# Side-chain requirements of a minibinder for a Bacteroidia HU domain-containing protein

A phenylalanine on one of the target's strands lay at the heart of the binding site, where side chains from both helices of a 63-residue minibinder converged. The target was an HU domain-containing protein from Bacteroidia. All structures and effects described here were computed, and none rests on a measurement.

Target sequence: MSLQYKIISTIKRGQTGDNERIWFPKLTGSRKIELQQVAEIMEKRSTASEADIQVVITGLVNLIPELLLDGNTVKIDNFGSFRLHAKVSTEDSPDKVTSRNINDLRISFLPDKRIKQALKRANFKKKKE

Starting binder sequence: SPSSLSRIKKILLLAIAGLVIWMARKNKEDGREDEDEFPVTMEEWREGMQAGAAFLEEQLAAQ

Folding the sequences together gives this model.
Amino acid sequence: MSLQYKIISTIKRGQTGDNERIWFPKLTGSRKIELQQVAEIMEKRSTASEADIQVVITGLVNLIPELLLDGNTVKIDNFGSFRLHAKVSTEDSPDKVTSRNINDLRISFLPDKRIKQALKRANFKKKKE
Amino acid sequence: SPSSLSRIKKILLLAIAGLVIWMARKNKEDGREDEDEFPVTMEEWREGMQAGAAFLEEQLAAQ
């Protein structure tokens, strides 16, 4: 299992107001894993009945991070997706960038635009007043 | 089997919903300002799993 990254840059304003180019690693994209596929993996890895809540909880604790660390994203139709987000340190040249510039890995959830739109369009209804 | 897979998928969705609610709250409580995402550390992921499990149990008991 390995995570892939590429070296990218952006412009950062320096202390004196000068722009400078900083370089850092960015995790590269990979296959999208659908919720259906997650359920299929859990079913194959389980010896318990499909109704076993413990199997589901164990799967969430271990399987989703496992899939993400294999370089995938996990998509849930009409809801959002999980992906890895790297906390990075930057360098002043691409030659200095290594995997040591990846300081931490975070699991991030990105809500589907439809979920965000639904929240903005929510009707609030006052009751008992 | 298709029936077992459908039940696993439904249970997964409920647990994930609880986890995502927890992740969103965690980010708001910690003052994280990422508008588009709810990042958590691997340790926070494990904490959120307990919230997801509790939410799942609540939803199943209400059926």
């Amino acid at each position: 299992m390995s995570l892939q990254y590429k070296i990218i840059s952006t412009i950062k304003r320096g202390q004196t107001g000068d722009n400078e180019r900083i370089w850092f690693p960015k995790l590269t994209g990979s296959r999208k894993i659908e919720l259906q596929q997650v359920a299929e993996i859990m079913e194959k890895r389980s010896t318990a009945s499909e109704a076993d809540i413990q199997v589901v909880i164990t799967g969430l604790v271990n399987l989703i991070p496992e899939l993400l660390l294999d370089g995938n994203t996990v998509k849930i139709d009409n809801f959002g997706s999980f992906r890895l987000h790297a906390k990075v340190s930057t360098e002043d040249s691409p030659d200095k960038v290594t995997s040591r510039n990846i300081n931490d890995l975070r699991i991030s959830f990105l809500p589907d635009k439809r979920i965000k739109q639904a929240l903005k369009r929510a009707n609030f209804k006052k009751k008992k007043e | 089997s298709p029936s077992s897979l459908s039940r696993i998928k439904k249970i997964l969705l409920l647990a994930i919903a609880g986890l995502v609610i927890w992740m969103a709250r965690k980010n708001k409580e910690d003052g994280r300002e990422d508008e588009d995402e709810f990042p958590v550390t691997m340790e926070e992921w494990r904490e959120g799993m307990q919230a997801g499990a509790a939410f799942l149990e609540e939803q199943l008991a209400a059926q």

That phenylalanine, target Phe82, belonged to a largely nonpolar surface, beside which a short binder strand paired with a target strand. Each variant was compared with the baseline, the best design at that point.

## The helices and the connecting loop

The mutation M23V was made in the binder's first helix, and the predicted outcome for binding was a large decline. Met23 had rested against target Phe82 and Phe109, whereas the valine variant could not be placed reliably on the target. A short, branched side chain probably could not reach these rings.

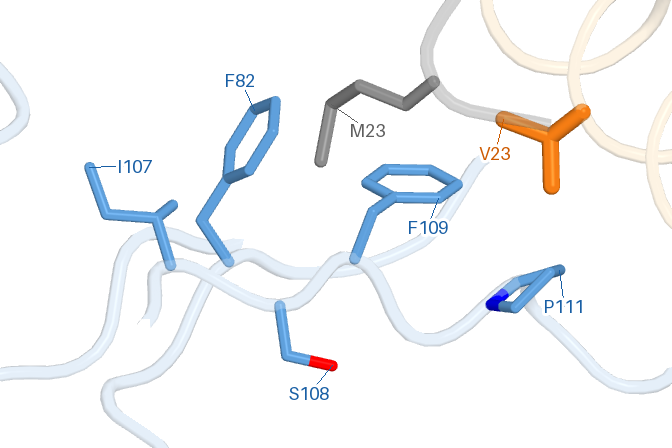
M23V overlaid on the baseline pose, with the old side chain in gray, the new one in orange and target residues, including Phe82 and Phe109, in blue. Only one of the repeated predictions is pictured each time, with dashes for its possible hydrogen bonds; the text goes by what most predictions agree on, which may be fewer bonds.

With R7H applied to the first helix, predicted binding was maintained. Arg7 had lain against target Ala51, while histidine only grazed target Asp52. The arginine contact apparently contributed little in this design, and the baseline was kept.

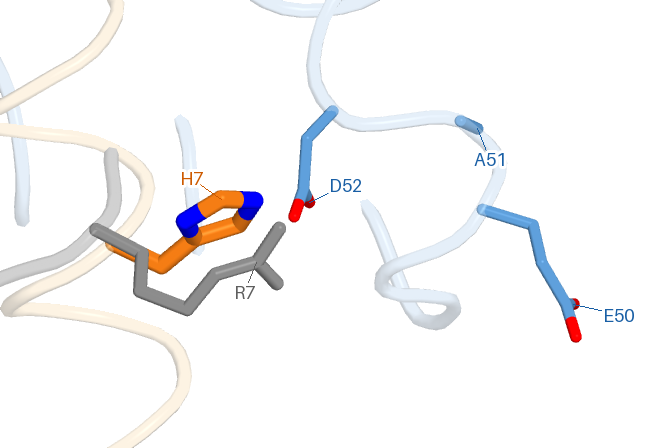
R7H beside target Glu50, Ala51 and Asp52.

For the binder carrying E37Q, modelled association was strongly disfavored relative to the baseline. Glu37, in the loop before the binder's strand, had formed a salt bridge with target Arg83, hydrogen-bonded to target Ser108 and touched target Leu110. The variant gave no dependable complex. Because glutamine keeps the size and hydrogen-bonding ability of glutamate, the missing negative charge was the likely cause.

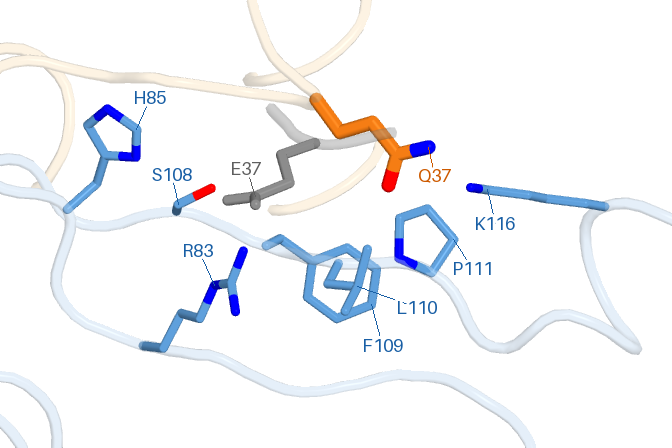
E37Q overlaid on the baseline pose near target Arg83, Ser108 and Leu110.

The second helix received M49L, with no appreciable change in predicted binding. Leucine met target Leu60 and Val61 just as methionine had, consistent with an exchange of similarly sized nonpolar groups. Binder Arg7 and Met23 gained contacts with target Asp52 and Ser108, respectively, without evident benefit, and the mutation was not retained.

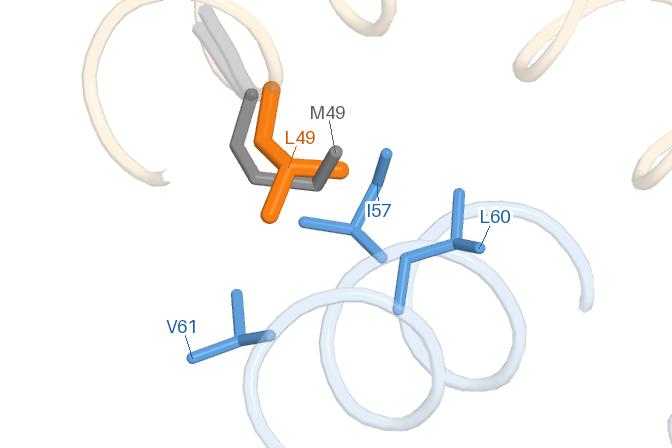
M49L facing target Ile57, Leu60 and Val61.

With L5A applied near the start of the first helix, binding was expected to hold steady. Leu5 had covered target Ala39 and Glu40. Alanine touched target Glu40 and Glu43, and its backbone hydrogen-bonded to the latter. Binder Ser1 and Lys9 lost their hydrogen bonds to the target, so gains and losses may have cancelled. Leu5 was kept.

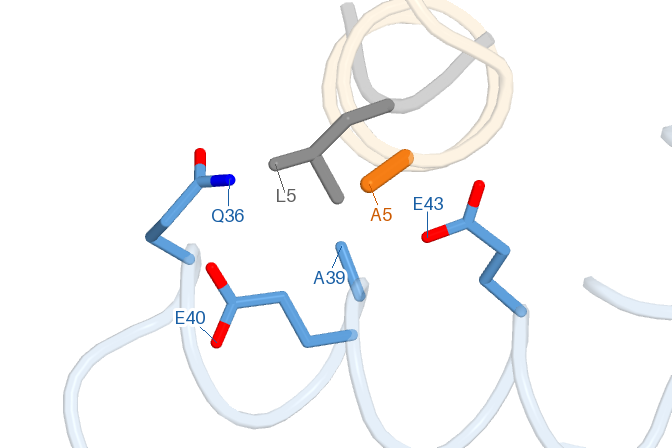
L5A alongside target Ala39, Glu40 and Glu43.

For the binder carrying K9V, computed association was on par with the baseline. This first-helix position traded a hydrogen bond to target Gln36 for nonpolar contact with target Ala39. The bond thus appeared replaceable, although valine offered no advantage and was not adopted.

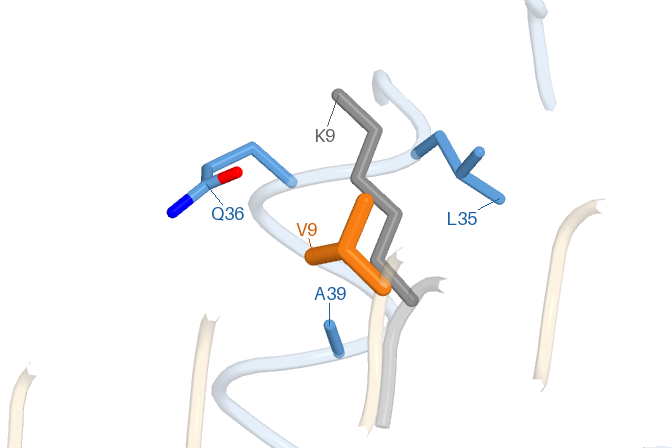
K9V near target Leu35, Gln36 and Ala39.

The loop mutation E37W produced a steep decline in predicted binding. No credible bound arrangement emerged once the glutamate that had engaged target Arg83 and Ser108 was replaced. Tryptophan's bulk may have added to the problem, but loss of charge would account for both this result and that of E37Q.

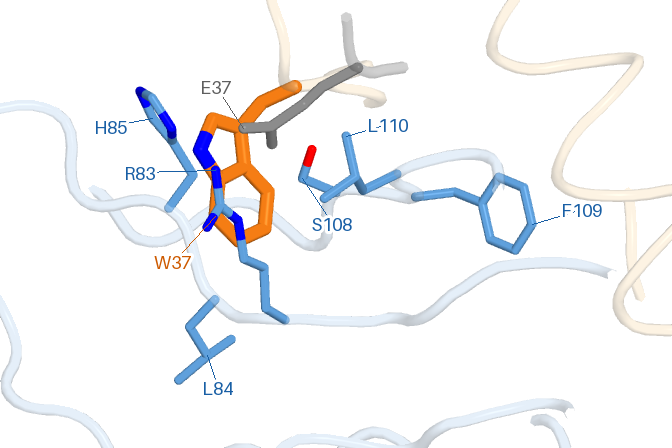
E37W overlaid on the baseline pose near target Arg83, His85 and Ser108.

## The aromatic patch and its borders

With V20F applied to the first helix, predicted binding was greatly reduced. Val20 had nestled among target Phe79, Phe82 and Phe109, and the variant had no well-defined position on the target. The space between these rings probably suited a compact side chain and could not admit another ring.

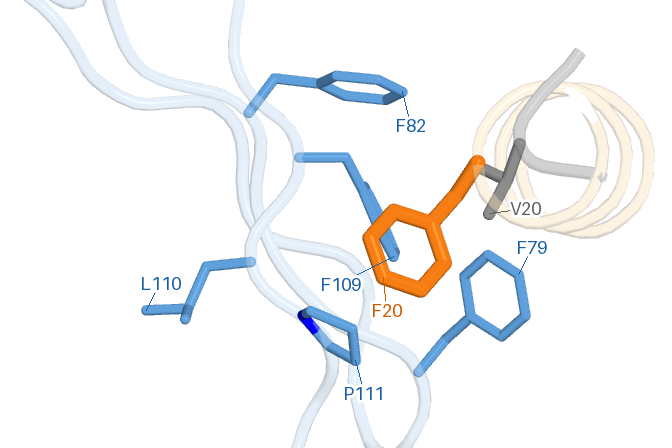
V20F overlaid on the baseline pose among target Phe79, Phe82 and Phe109.

For the binder carrying A24Y, modelled association was favored over the baseline. Ala24, in the first helix, had made no consistent contact, whereas tyrosine reached target Asn123. Binder Ile16 also gained contact with target Phe79. The larger side chain plausibly extended the interface onto surface that alanine had left uncovered. A24Y entered the baseline.

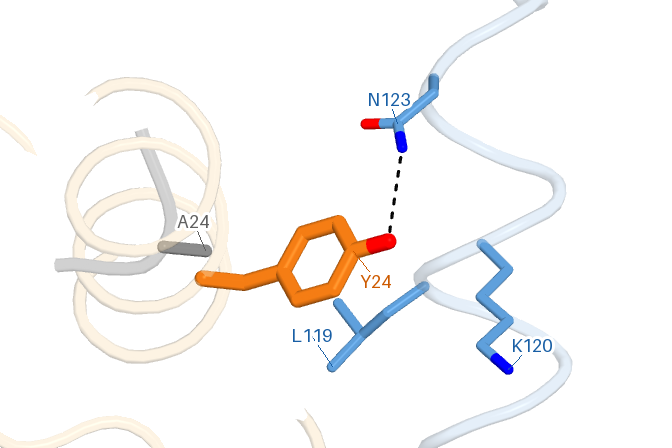
A24Y beside target Leu119, Lys120 and Asn123.

M49V was then made in the second helix, and the predicted outcome was an improvement. Valine retained methionine's contacts with target Leu60 and Val61. Binder Met23 gained contact with target Ser108, as it had with M49L, and binder Ile16 lost target Phe79. A shorter side chain may have let the helix seat better, but the contacts did not explain why valine helped when leucine, tested before A24Y, had not. The baseline became A24Y+M49V.

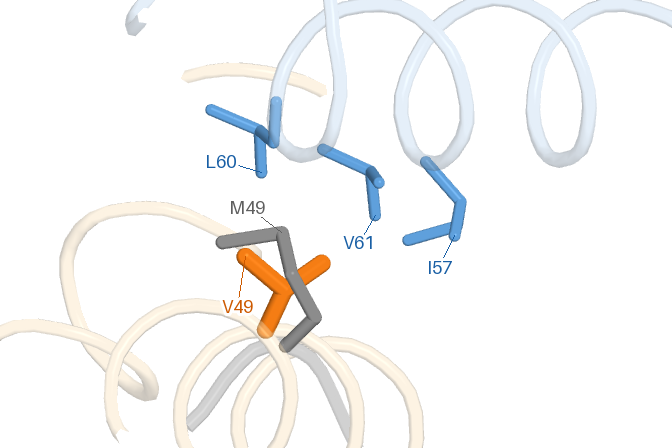
M49V facing target Ile57, Leu60 and Val61.

With W45I applied to the same helix, computed binding was sharply reduced. Trp45 had spanned target Leu60, Ile64, Pro65, Phe82 and Ile107 while hydrogen-bonding to the Leu60 backbone. The variant yielded no trustworthy complex. Isoleucine has neither the broad ring nor its NH donor, and either loss could have been responsible.

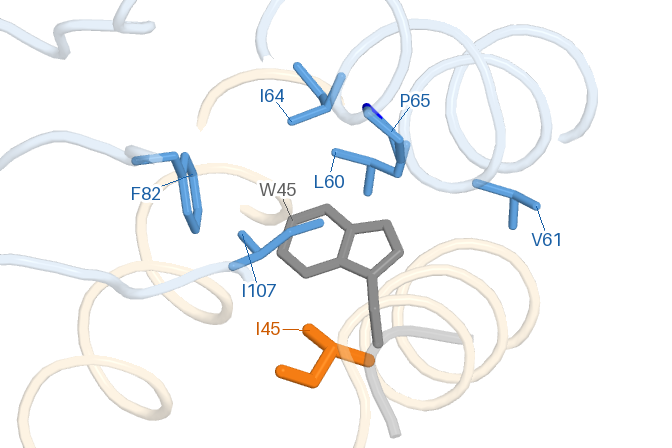
W45I overlaid on the baseline pose among target Leu60, Ile64, Phe82 and Ile107.

For the binder carrying F38L in its strand, predicted association matched the baseline. Leucine gave up phenylalanine's contacts with target Pro111 and Leu119, but preserved both packing and backbone hydrogen bonding with target Phe109. Strand pairing may have mattered more than the ring, although new contacts made by binder Ile16 and Val49 could have compensated. Phe38 was kept.

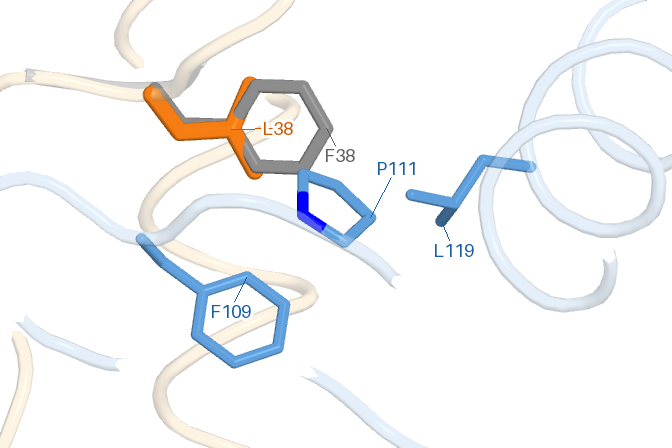
F38L next to target Phe109, Pro111 and Leu119.

## The target's helical face and the interface rim

L56A was introduced late in the second helix, and predicted binding improved. Leu56 had leaned on target Ile53, which alanine scarcely reached. Elsewhere, binder Ile8, Ile16 and Val49 gained contacts with target Val55, Leu35 and Ile57, respectively, while binder Leu5 and Trp45 lost target Glu43 and Pro65. Removing bulk may have allowed both helices to settle more favorably. L56A was carried forward with A24Y+M49V.

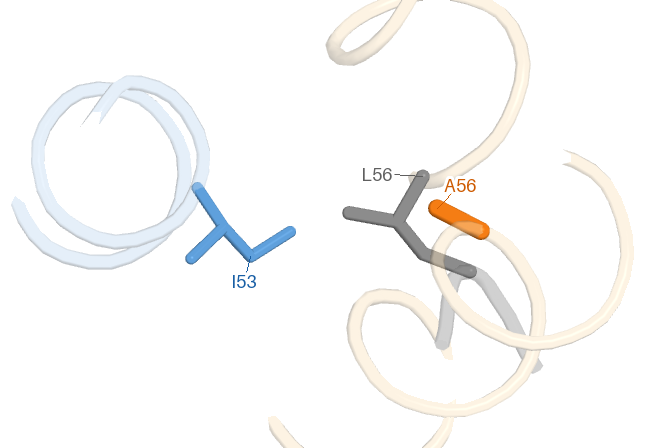
L56A opposite target Ile53.

With L19M applied to the first helix, modelled binding was essentially unchanged. The side chain switched partners from target Phe82 to target Leu60, and binder Val20, Trp45 and Ala53 each lost some packing. Either nonpolar residue seemed acceptable on this hydrophobic surface, and Leu19 remained.

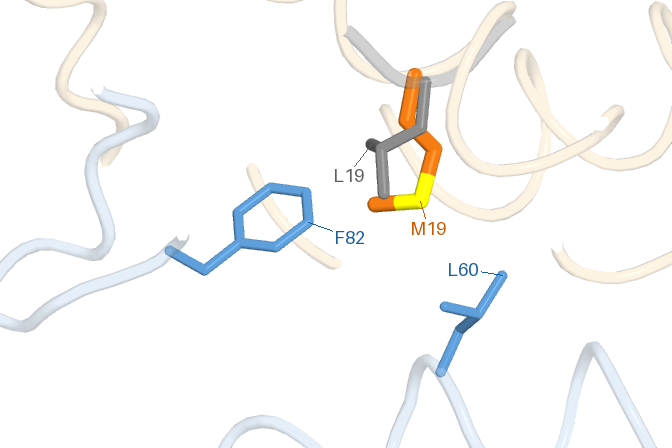
L19M with target Leu60 and Phe82.

For the binder carrying L5N, predicted association was disfavored relative to the baseline. Asparagine touched target Glu43 in place of Ala39 and Glu40, and the backbone of binder Ser1 lost its hydrogen bond to that Glu43. Since alanine had been tolerated on the starting design, polarity or a weaker tendency to form a helix was a likelier cause than reduced size.

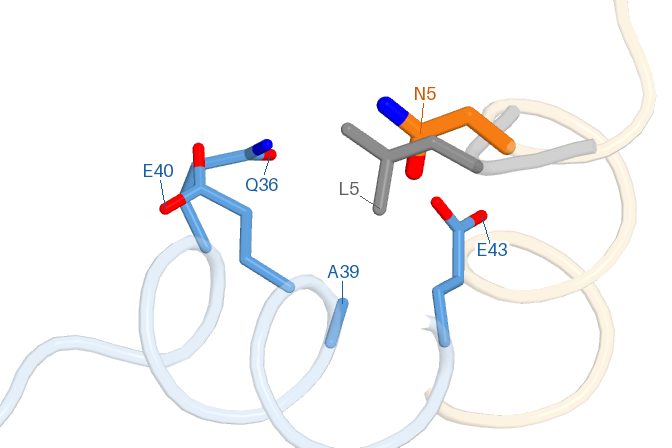
L5N alongside target Ala39, Glu40 and Glu43.

R32M was made in the binder's loop, and the computed outcome was no real change in binding. Arg32 had sat near target Arg106, another positive residue, while methionine found no lasting partner. Any repulsion was probably weak, as is common between solvent-exposed charges. The mutation was not kept.

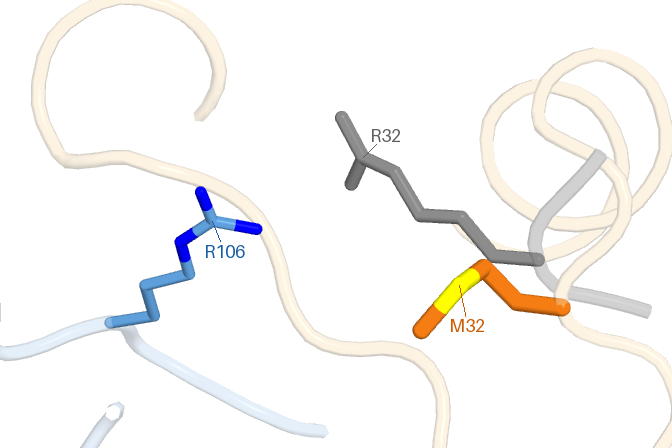
R32M near target Arg106.

With S4L applied at the start of the first helix, binding was predicted to be maintained. Serine and leucine both lay against target Glu43, and neighboring contacts shifted modestly. A larger nonpolar group presumably had little to gain beside a charged residue, and Ser4 stayed.

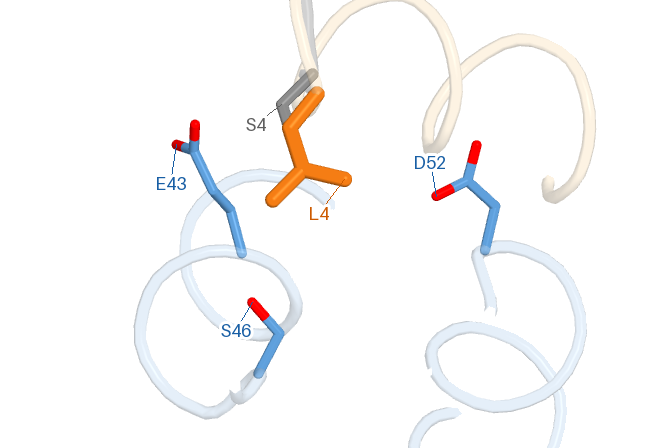
S4L beside target Glu43, Ser46 and Asp52.

For the binder carrying A15V, modelled association was level with the baseline. Ala15, midway along the first helix, had only brushed target Val56 and Leu60. Valine engaged both more fully, but binder Glu57 lost contact with target Ile53. The extra bulk apparently fitted without net benefit, and Ala15 was retained.

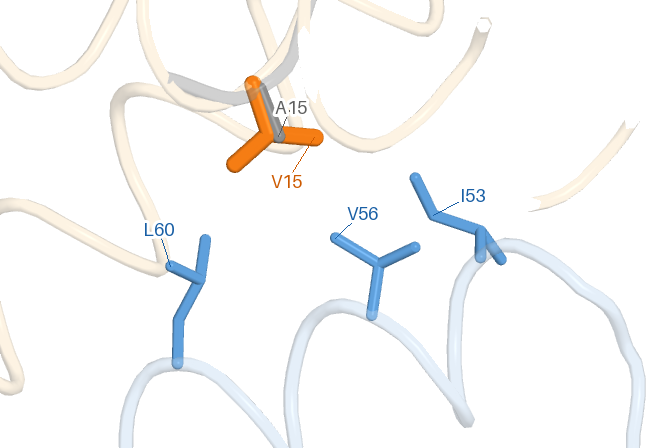
A15V facing target Ile53, Val56 and Leu60.

L5S was made in the first helix, and predicted binding declined. Serine kept leucine's contact with target Glu40 but lost target Ala39. As with L5N, the distant binder Ala53 parted from target Ile53. Serine and asparagine are both polar and less helix-favoring than leucine or alanine, which could explain the pattern at this position. The mutation was set aside.

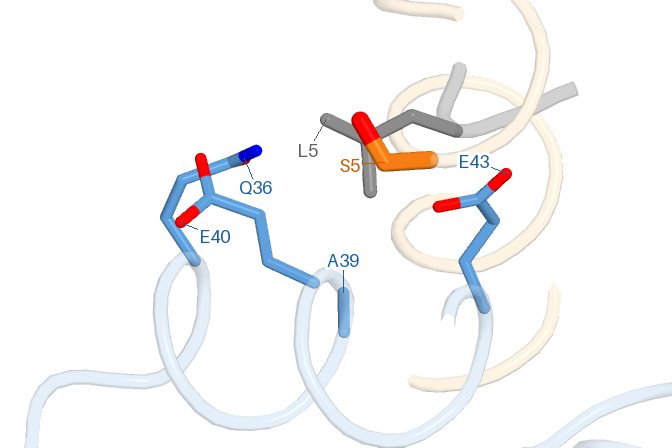
L5S alongside target Gln36, Ala39, Glu40 and Glu43.

## The interface as a whole

The best design was A24Y+M49V+L56A, which was predicted to bind far better than the starting binder.

Final binder sequence: SPSSLSRIKKILLLAIAGLVIWMYRKNKEDGREDEDEFPVTMEEWREGVQAGAAFAEEQLAAQ

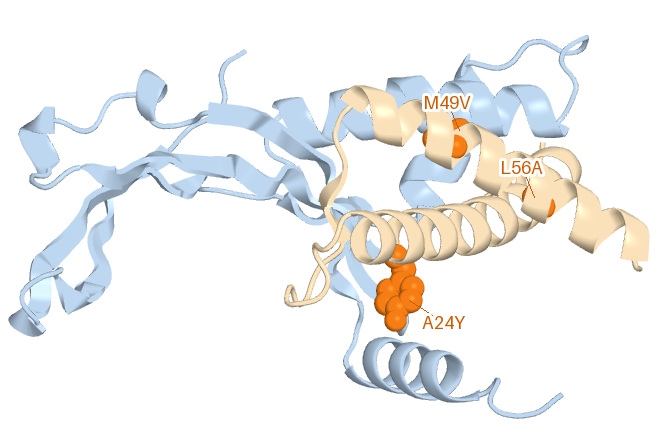
The final complex, with the target in pale blue, the binder in pale orange and the side chains of A24Y+M49V+L56A as orange spheres.

The predictions favored a binder that fitted closely around target Phe82 and Phe109, with a compact valine at binder position 20, a long, flexible methionine at 23 and a tryptophan at 45 able to hydrogen-bond to the backbone of target Leu60. They also favored a negatively charged glutamate at 37, opposite target Arg83, next to a paired strand that accepted phenylalanine or leucine at 38.

Around this core, the preferred binder residues were a far-reaching tyrosine at 24, a short nonpolar valine at 49 and a small alanine at 56, with leucine or alanine at 5. Positions 4, 7, 9, 15, 19 and 32 each tolerated the one alternative tested. The changes to avoid, according to the predictions, were an aromatic ring at 20, smaller branched side chains at 23 or 45, loss of the charge at 37 and small polar residues at 5.